# Reading a Greasy Groove: Substitutions in a Minibinder Against a VanZ-like Protein

The target is a VanZ-like domain-containing protein from Pseudomonadota. Its family takes its name from VanZ, a protein linked to resistance to the antibiotic teicoplanin.

Target sequence: MNQTRFNNYWQAAGWLGVGLIAYLSLTPAPPQINIENGDKFGHLAAYGLVTLWFAQLYTGLRQRILLAVGMVVLGIAMEYAQRATGYRTFDIADMIADGLGVAIGLLAAPPRLPNLLSWAEKRITRIF

The binding site is mostly helical and mostly hydrophobic. Target residues L16, L20, L49, L52 and W53 offer broad greasy surfaces, while A13, G17, G42, A45 and A46 are small and leave room for a partner's side chains. At one edge, a loop running from P31 to I35 adds more hydrophobic surface and some exposed backbone. At the other, W119 and R123 bring an aromatic ring and a positive charge.

The binder is a 63-residue minibinder.

Starting design: SPVKEAIKLFEAFFMFTLDLIEGALLDWLEEKGDEKGKEIVKKIEKFIKDFFKEYFDELLKNA

Backbone model:
Amino acid sequence: MNQTRFNNYWQAAGWLGVGLIAYLSLTPAPPQINIENGDKFGHLAAYGLVTLWFAQLYTGLRQRILLAVGMVVLGIAMEYAQRATGYRTFDIADMIADGLGVAIGLLAAPPRLPNLLSWAEKRITRIF
Amino acid sequence: SPVKEAIKLFEAFFMFTLDLIEGALLDWLEEKGDEKGKEIVKKIEKFIKDFFKEYFDELLKNA
Repeated sequence: MNQTRFNNYWQAAGWLGVGLIAYLSLTPAPPQINIENGDKFGHLAAYGLVTLWFAQLYTGLRQRILLAVGMVVLGIAMEYAQRATGYRTFDIADMIADGLGVAIGLLAAPPRLPNLLSWAEKRITRIF
Repeated sequence: SPVKEAIKLFEAFFMFTLDLIEGALLDWLEEKGDEKGKEIVKKIEKFIKDFFKEYFDELLKNA
């Protein structure tokens, strides 16, 4: 499998993540959790994961800035869309958790830590 | 339930990514000969996976 095809699959998985964020953010039956601030861990995990995932592909400074801005805007847009539904409350803490997730995702990204895309491709190519 | 299936898919994506992170970090630390670092990565990964496993189990129970 050459890196161009692997990059396309990687990007598709990232966009699946964006779709899951949007779906779970706008569902009229949101998942519930019994832990105080439990929903903030969901925001952190979701935005951190998707940001980190795209950061394996987009390694330039401009690309990283656009990624960070795009993910933060997504978080803000989701909060305003939730408010517009009439069934959800606007919560600044959710947007803060989203931003913290984005920051953690970028801090864990290459070159600070190894590139996951390159590592995974080498293992797949070596086996098959 | 579509909400439950979405949570399961996100959990799978999240846990798979944690496995990739651990694998890549362990290989990187092995190349450096940093056995202490490898132990730390394993402990941190276990803690994060255990915490989020419980988190996702609770979400699925309530979904």

Two of its helices meet the target. Helix 1 lays a long row of hydrophobic residues, from V3 to W28, along the target's helices. Helix 2 uses F51, F52, Y55, L59 and N62 to cover F41, its small neighbours and the P31–I35 loop.

Every structure and every outcome below comes from computer models, and no experiment has checked any of them. Each trial is compared with the baseline, meaning the best design so far, which at first is the starting design.

## Trial 1: L25K/L59A

L25, late in helix 1, packs against target P114. L59, near the end of helix 2, sits against target P31 and I33. The first substitution brings in a positive charge; the second trims the side chain to a single methyl group.

Should L25K/L59A be avoided?

Prediction: Yes, binding drops sharply, and the baseline stays as it was. The model no longer settles on a clear docked arrangement, so there are no new contacts to read. Both changes remove hydrophobic surface, which probably hurts here, but the pair can't show which matters more.

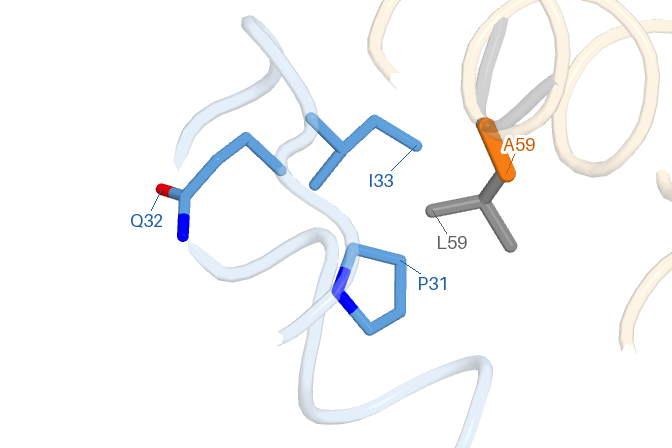
Close-up of L59A near target residues P31, Q32 and I33, with the old side chain in gray, the new one in orange and the target's residues in blue. Throughout, dashed lines are the polar contacts of just the one model drawn; the text follows the consensus of the predictions, so the two can differ.

## Trial 2: F10Q/F13Q

Both residues are on helix 1. F10 packs on target L20, A46 and L49, and F13 reaches A13, G17, L49 and W53. Glutamine is polar and has no ring.

True or false: compared with the baseline, F10Q/F13Q changes binding to the target very little.

Prediction: False; binding deteriorates badly, and the baseline is kept. Again the model finds no dependable pose. The likely reason is that two polar side chains replace two aromatic ones against a hydrophobic surface, though their shares can't be separated.

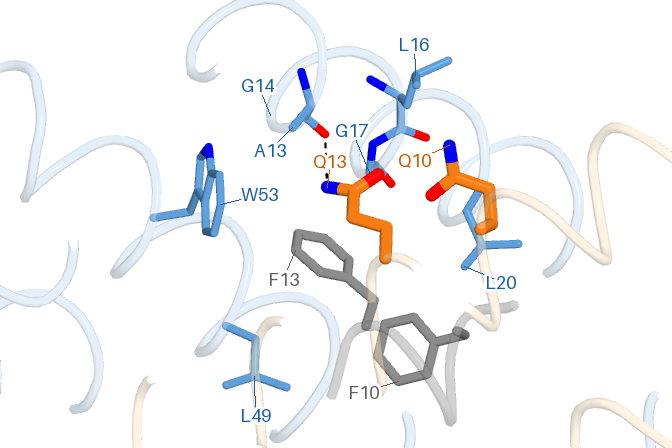
Close-up of F10Q and F13Q, with target residues including L16, L20, L49 and W53.

## Trial 3: V3E/F13Q

V3, at the start of helix 1, touches target Y23 and T27. Here it becomes a negatively charged glutamate, while F13, in its pocket of A13, G17, L49 and W53, again becomes glutamine.

Could V3E/F13Q cost the binder some of its grip on the target?

Prediction: Yes, the grip loosens greatly, and the baseline does not change. The docked position is too uncertain to interpret contact by contact. Both substitutions put polarity where there was hydrophobic packing, a plausible cause, but neither can be blamed alone.

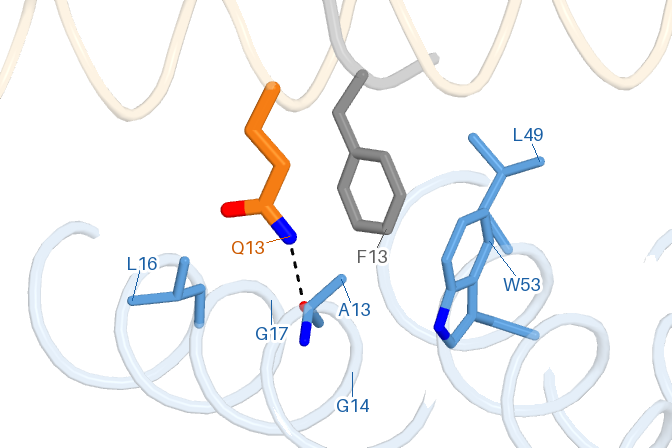
Close-up of F13Q, with target residues including A13, G17, L49 and W53.

## Trial 4: F13W

The same helix 1 position now swaps one aromatic residue for a larger one. F13 packs on target A13, G17, L49 and W53.

Say whether F13W hurts or helps the binder's binding to the target.

Prediction: Helps; binding is plainly better, and F13W is carried into the new baseline. W13 keeps G17, L49 and W53, adds V50, and forms a hydrogen bond to the backbone of target A13. Some neighbours shift: I7 trades P31 for L24, and V3 loses Y23. A larger aromatic surface that can also hydrogen-bond probably suits this spot.

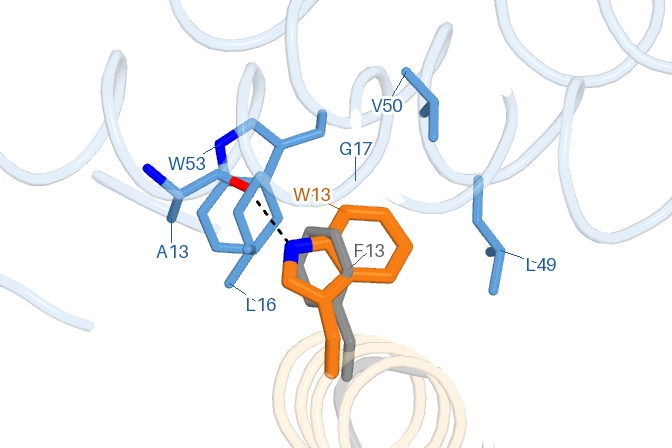
Close-up of F13W, with target residues including A13, G17, L49, V50 and W53.

## Trial 5: I44F

I44 is on helix 2 and has no steady contact with the target. Phenylalanine is also hydrophobic, but bulkier and aromatic.

Should I prioritize I44F when choosing which binders to make?

Prediction: No, deprioritize it; binding falls steeply, and the baseline stands. The modelled complex loses its well-defined pose. Target contacts can't explain this, since I44 had none to lose. The extra bulk may disturb the binder's own packing, but that is a guess.

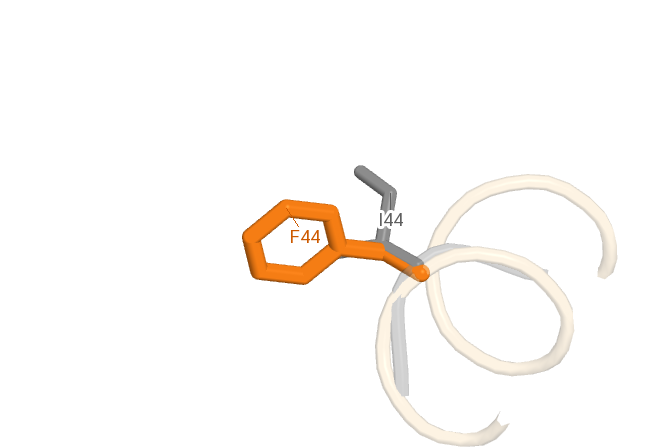
Close-up of I44F, with no target residue close enough to be drawn.

## Trial 6: F14V/G23K

F14, beside W13 on helix 1, packs on target A45 and L49. G23, further along the helix, only grazes W119. One substitution shrinks an aromatic residue; the other gives a bare glycine a long, positively charged side chain.

Should F14V/G23K go into the affinity-maturation round?

Prediction: No; it seems to undermine binding, and the baseline is unchanged. V14 still meets L49 but loses A45, while K23 gains packing on W119. T17 and L18 also lose their contacts with L49. Less hydrophobic coverage around L49 may outweigh the gain at W119, though the two substitutions were not tested apart.

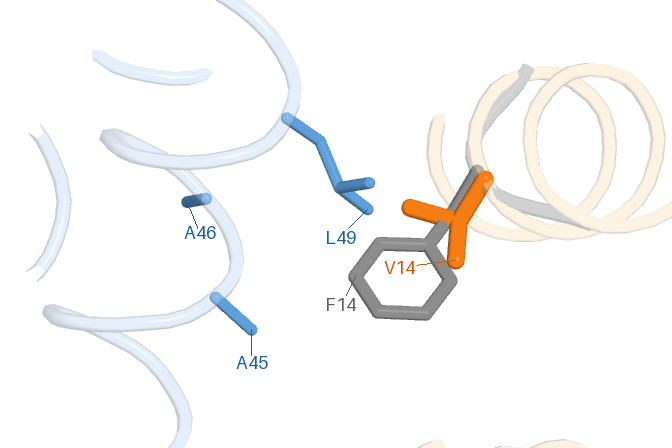
Close-up of F14V near target residues A45, A46 and L49.

## Trial 7: E54K/D57E

These two positions are on helix 2. E54 packs on target I35, and D57 has no steady target contact. The first substitution reverses a charge; the second keeps the charge and lengthens the side chain.

Should E54K/D57E be avoided?

Prediction: No, it boosts binding; the improvement is plain, and both substitutions join the baseline. K54 still packs on I35, and E57 still touches nothing steadily. The contacts therefore don't explain the gain. The altered charge at position 54 could contribute, but the pair doesn't isolate it.

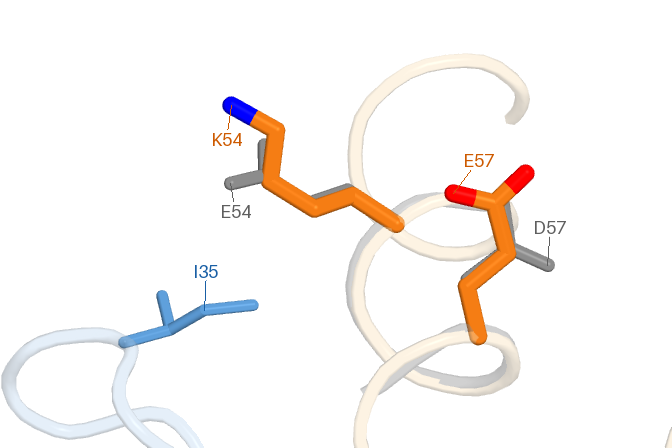
Close-up of E54K and D57E near target residue I35.

## Trial 8: L18F

L18, on helix 1, packs on target L49. Phenylalanine would put an aromatic ring in its place.

True or false: compared with the baseline, L18F changes binding to the target very little.

Prediction: False; binding deteriorates, and the baseline holds. F18 still packs on L49, so the listed contacts don't account for the loss. The larger side chain may simply fit less well.

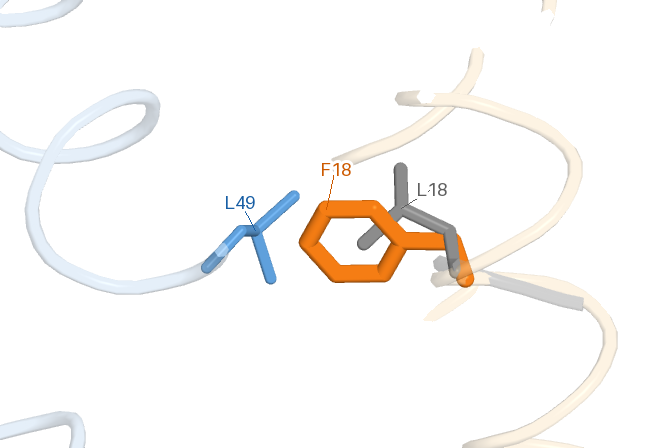
Close-up of L18F near target residue L49.

## Trial 9: P2S

P2 sits at the very start of helix 1 and makes only fleeting contact with target Y23. Serine is small and polar, with a hydroxyl group.

Could P2S cost the binder some of its grip on the target?

Prediction: No, the grip stays about as before, and the baseline is retained without P2S. S2 forms a hydrogen bond to Y23, yet no clear gain follows. A single polar contact at the edge of the interface may add little overall.

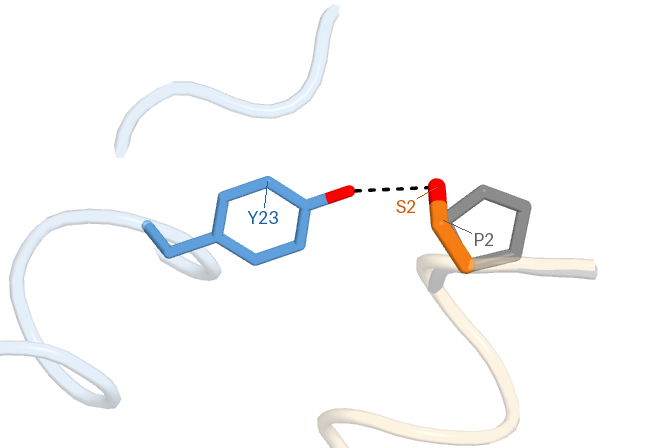
Close-up of P2S near target residue Y23.

## Trial 10: F16S

F16, on helix 1, packs its ring on target W53. Serine is far smaller and polar.

Say whether F16S hurts or helps the binder's binding to the target.

Prediction: Hurts; binding is worse, and the baseline remains. S16 has no steady target contact, and nearby L9 loses its packing on L16. The lost hydrophobic contact with W53 is the likely reason.

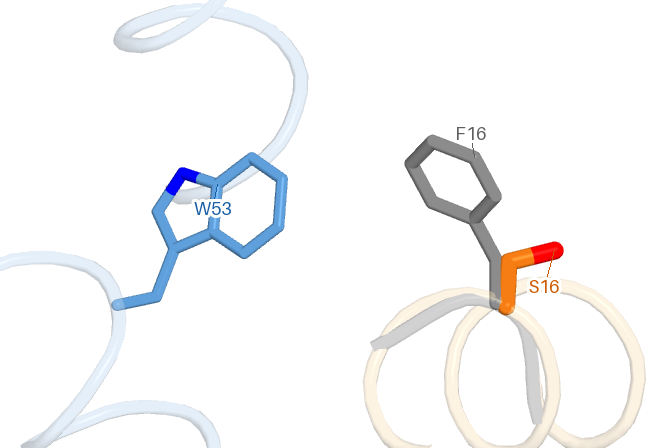
Close-up of F16S near target residue W53.

## Trial 11: T17D/F52Y

T17, on helix 1, packs on target L49 and W53. F52, on helix 2, packs on F41 and A45. Aspartate brings a negative charge; tyrosine keeps the ring and adds a hydroxyl.

Should I prioritize T17D/F52Y when choosing which binders to make?

Prediction: No, deprioritize it; binding falls heavily, and the baseline survives. Y52 keeps both packing contacts and gains a hydrogen bond to the backbone of F41. D17 still lies against L49 and W53, while W13 loses its hydrogen bond to A13. A charge against two hydrophobic residues is a plausible culprit, but the pairing leaves this unproven.

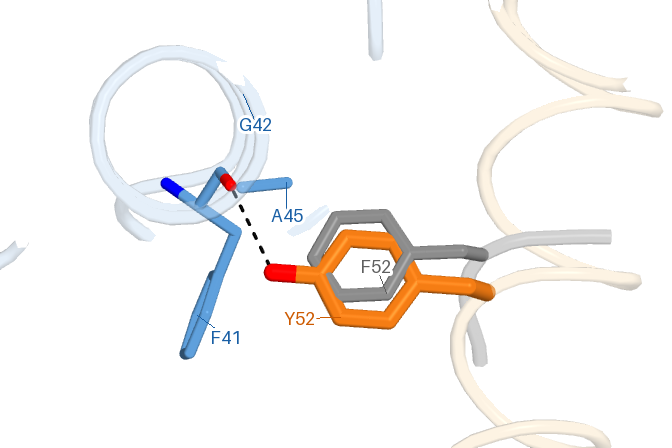
Close-up of F52Y near target residues F41, G42 and A45.

## Trial 12: L59I

L59, on helix 2, packs on target P31 and I33. Isoleucine has the same number of atoms but branches closer to the backbone.

Should L59I go into the affinity-maturation round?

Prediction: No; it seems to undermine binding severely, and the baseline stays put. I59 keeps P31 but loses I33. Elsewhere, F52 drops F41 and N62 drops P31. Hydrophobicity is nearly unchanged, so the difference in side-chain shape is the likelier cause.

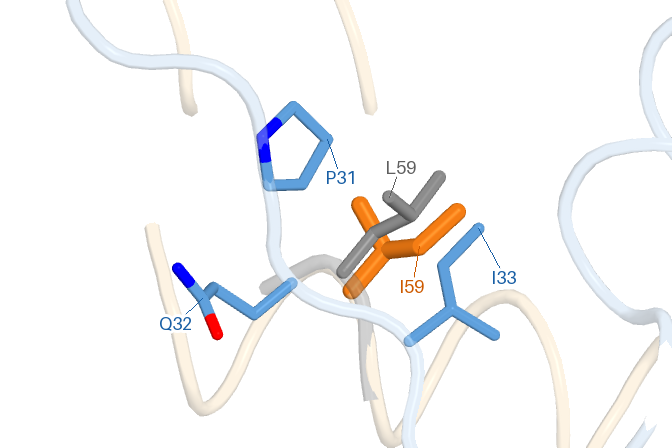
Close-up of L59I near target residues P31, Q32 and I33.

## Trial 13: F10T

F10, on helix 1, now packs on target L20, I21 and A46. Threonine is much smaller and partly polar.

Should F10T be avoided?

Prediction: Yes, binding drops by a wide margin, and the baseline is untouched. T10 holds on to L20 alone, and I7 loses L24. The shorter side chain probably leaves too much of this hydrophobic patch uncovered.

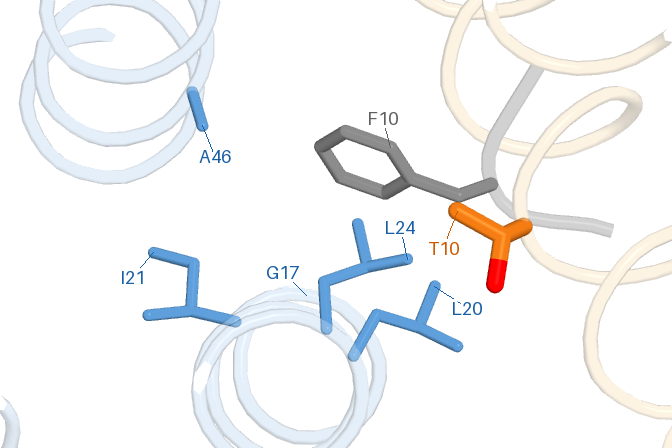
Close-up of F10T, with target residues including L20, I21, L24 and A46.

## Trial 14: F51I/A63E

F51, on helix 2, packs on target I35 and F41. A63, the binder's last residue, rests on P31. One substitution removes a ring; the other adds a negative charge.

True or false: compared with the baseline, F51I/A63E changes binding to the target very little.

Prediction: False; binding deteriorates greatly, and the baseline persists. With no trustworthy pose, the new contacts can't be described. Losing the aromatic ring may matter, as may the added charge; the trial can't tell them apart.

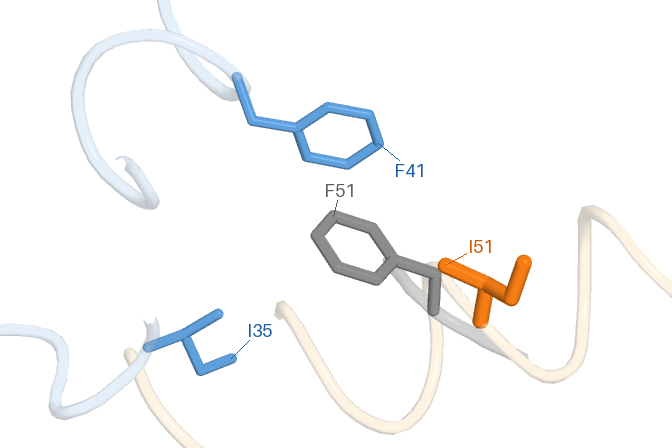
Close-up of F51I near target residues I35 and F41.

## Trial 15: F52L

F52 packs on target F41 and A45. Leucine stays hydrophobic but is smaller and has no ring.

Could F52L cost the binder some of its grip on the target?

Prediction: Yes, the grip loosens, and the baseline is kept. L52 still packs on F41 but no longer on A45. W13 and F14 each pick up a contact, at L16 and A46, without making up for it. The smaller hydrophobic surface is a reasonable explanation.

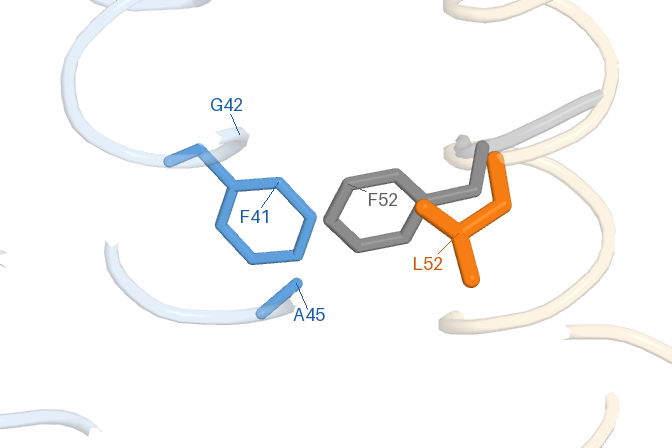
Close-up of F52L near target residues F41, G42 and A45.

## Trial 16: V3E

V3 now makes only light contact with target Y23, L24 and T27. Glutamate replaces its small hydrophobic side chain with a longer, charged one.

Say whether V3E hurts or helps the binder's binding to the target.

Prediction: Hurts; binding is worse, and the baseline stands. E3 packs on T27 but loses its light touches on Y23 and L24, and distant L59 loses I33. A negative charge probably suits this largely hydrophobic corner poorly.

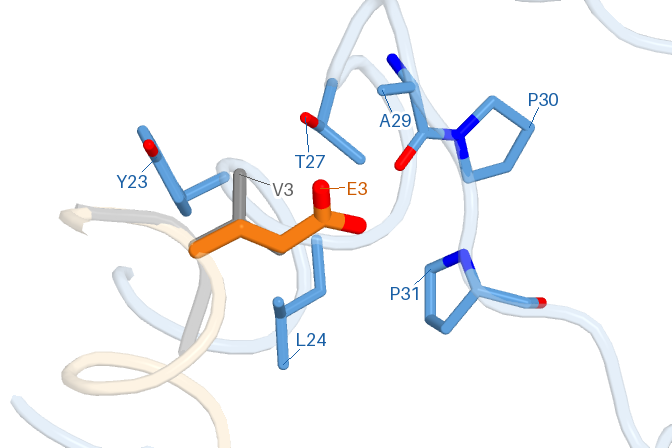
Close-up of V3E, with target residues including Y23, L24, T27 and P31.

## The best design

The best design overall is the start plus F13W/E54K/D57E, and it is predicted to bind better than the start.

Final design: SPVKEAIKLFEAWFMFTLDLIEGALLDWLEEKGDEKGKEIVKKIEKFIKDFFKKYFEELLKNA

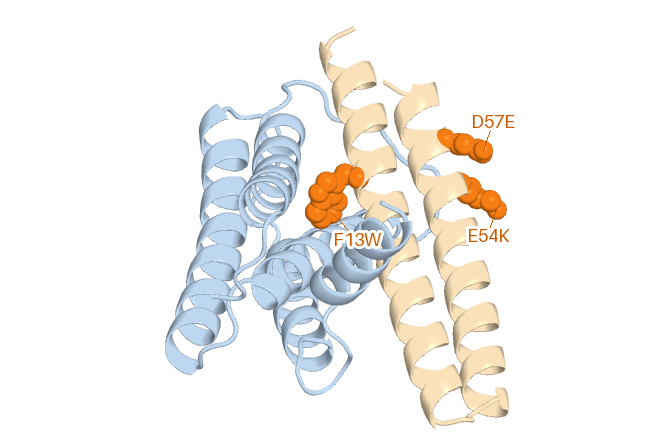
The whole final complex, with the target in pale blue, the binder in pale orange and the side chains that differ from the start as orange spheres.

## What this target wants from a binder

The predictions favor a helix 1 rich in large hydrophobic side chains. Position 13 is the clearest case: tryptophan is predicted to beat phenylalanine, gaining V50 and a hydrogen bond to the backbone of A13. Position 10 wants phenylalanine's reach across L20, I21 and A46, and position 16 wants a ring against W53. Bigger is not always better, though: leucine is favored over phenylalanine at position 18.

On helix 2, phenylalanine is favored over leucine at position 52, covering F41 and A45. Position 59 calls for leucine specifically, since even isoleucine is predicted to cost a great deal. Lysine at 54 with glutamate at 57 is favored as a pair, for reasons the contacts leave open.

The polar contacts sit at the edges. In the final model, N62 bonds to the backbone of Q32, while D27 bonds to W119 and forms a salt bridge with R123. No trial changes either residue, so their value is inferred from contacts alone.

What to avoid is polarity or lost bulk in the hydrophobic center, and a negative charge at position 3. Warnings about positions 14, 17, 25, 51 and 63 are weaker, because their substitutions were only tried in pairs. Position 2 seems tolerant of serine, while I44F is a reminder that a residue without target contacts can still matter.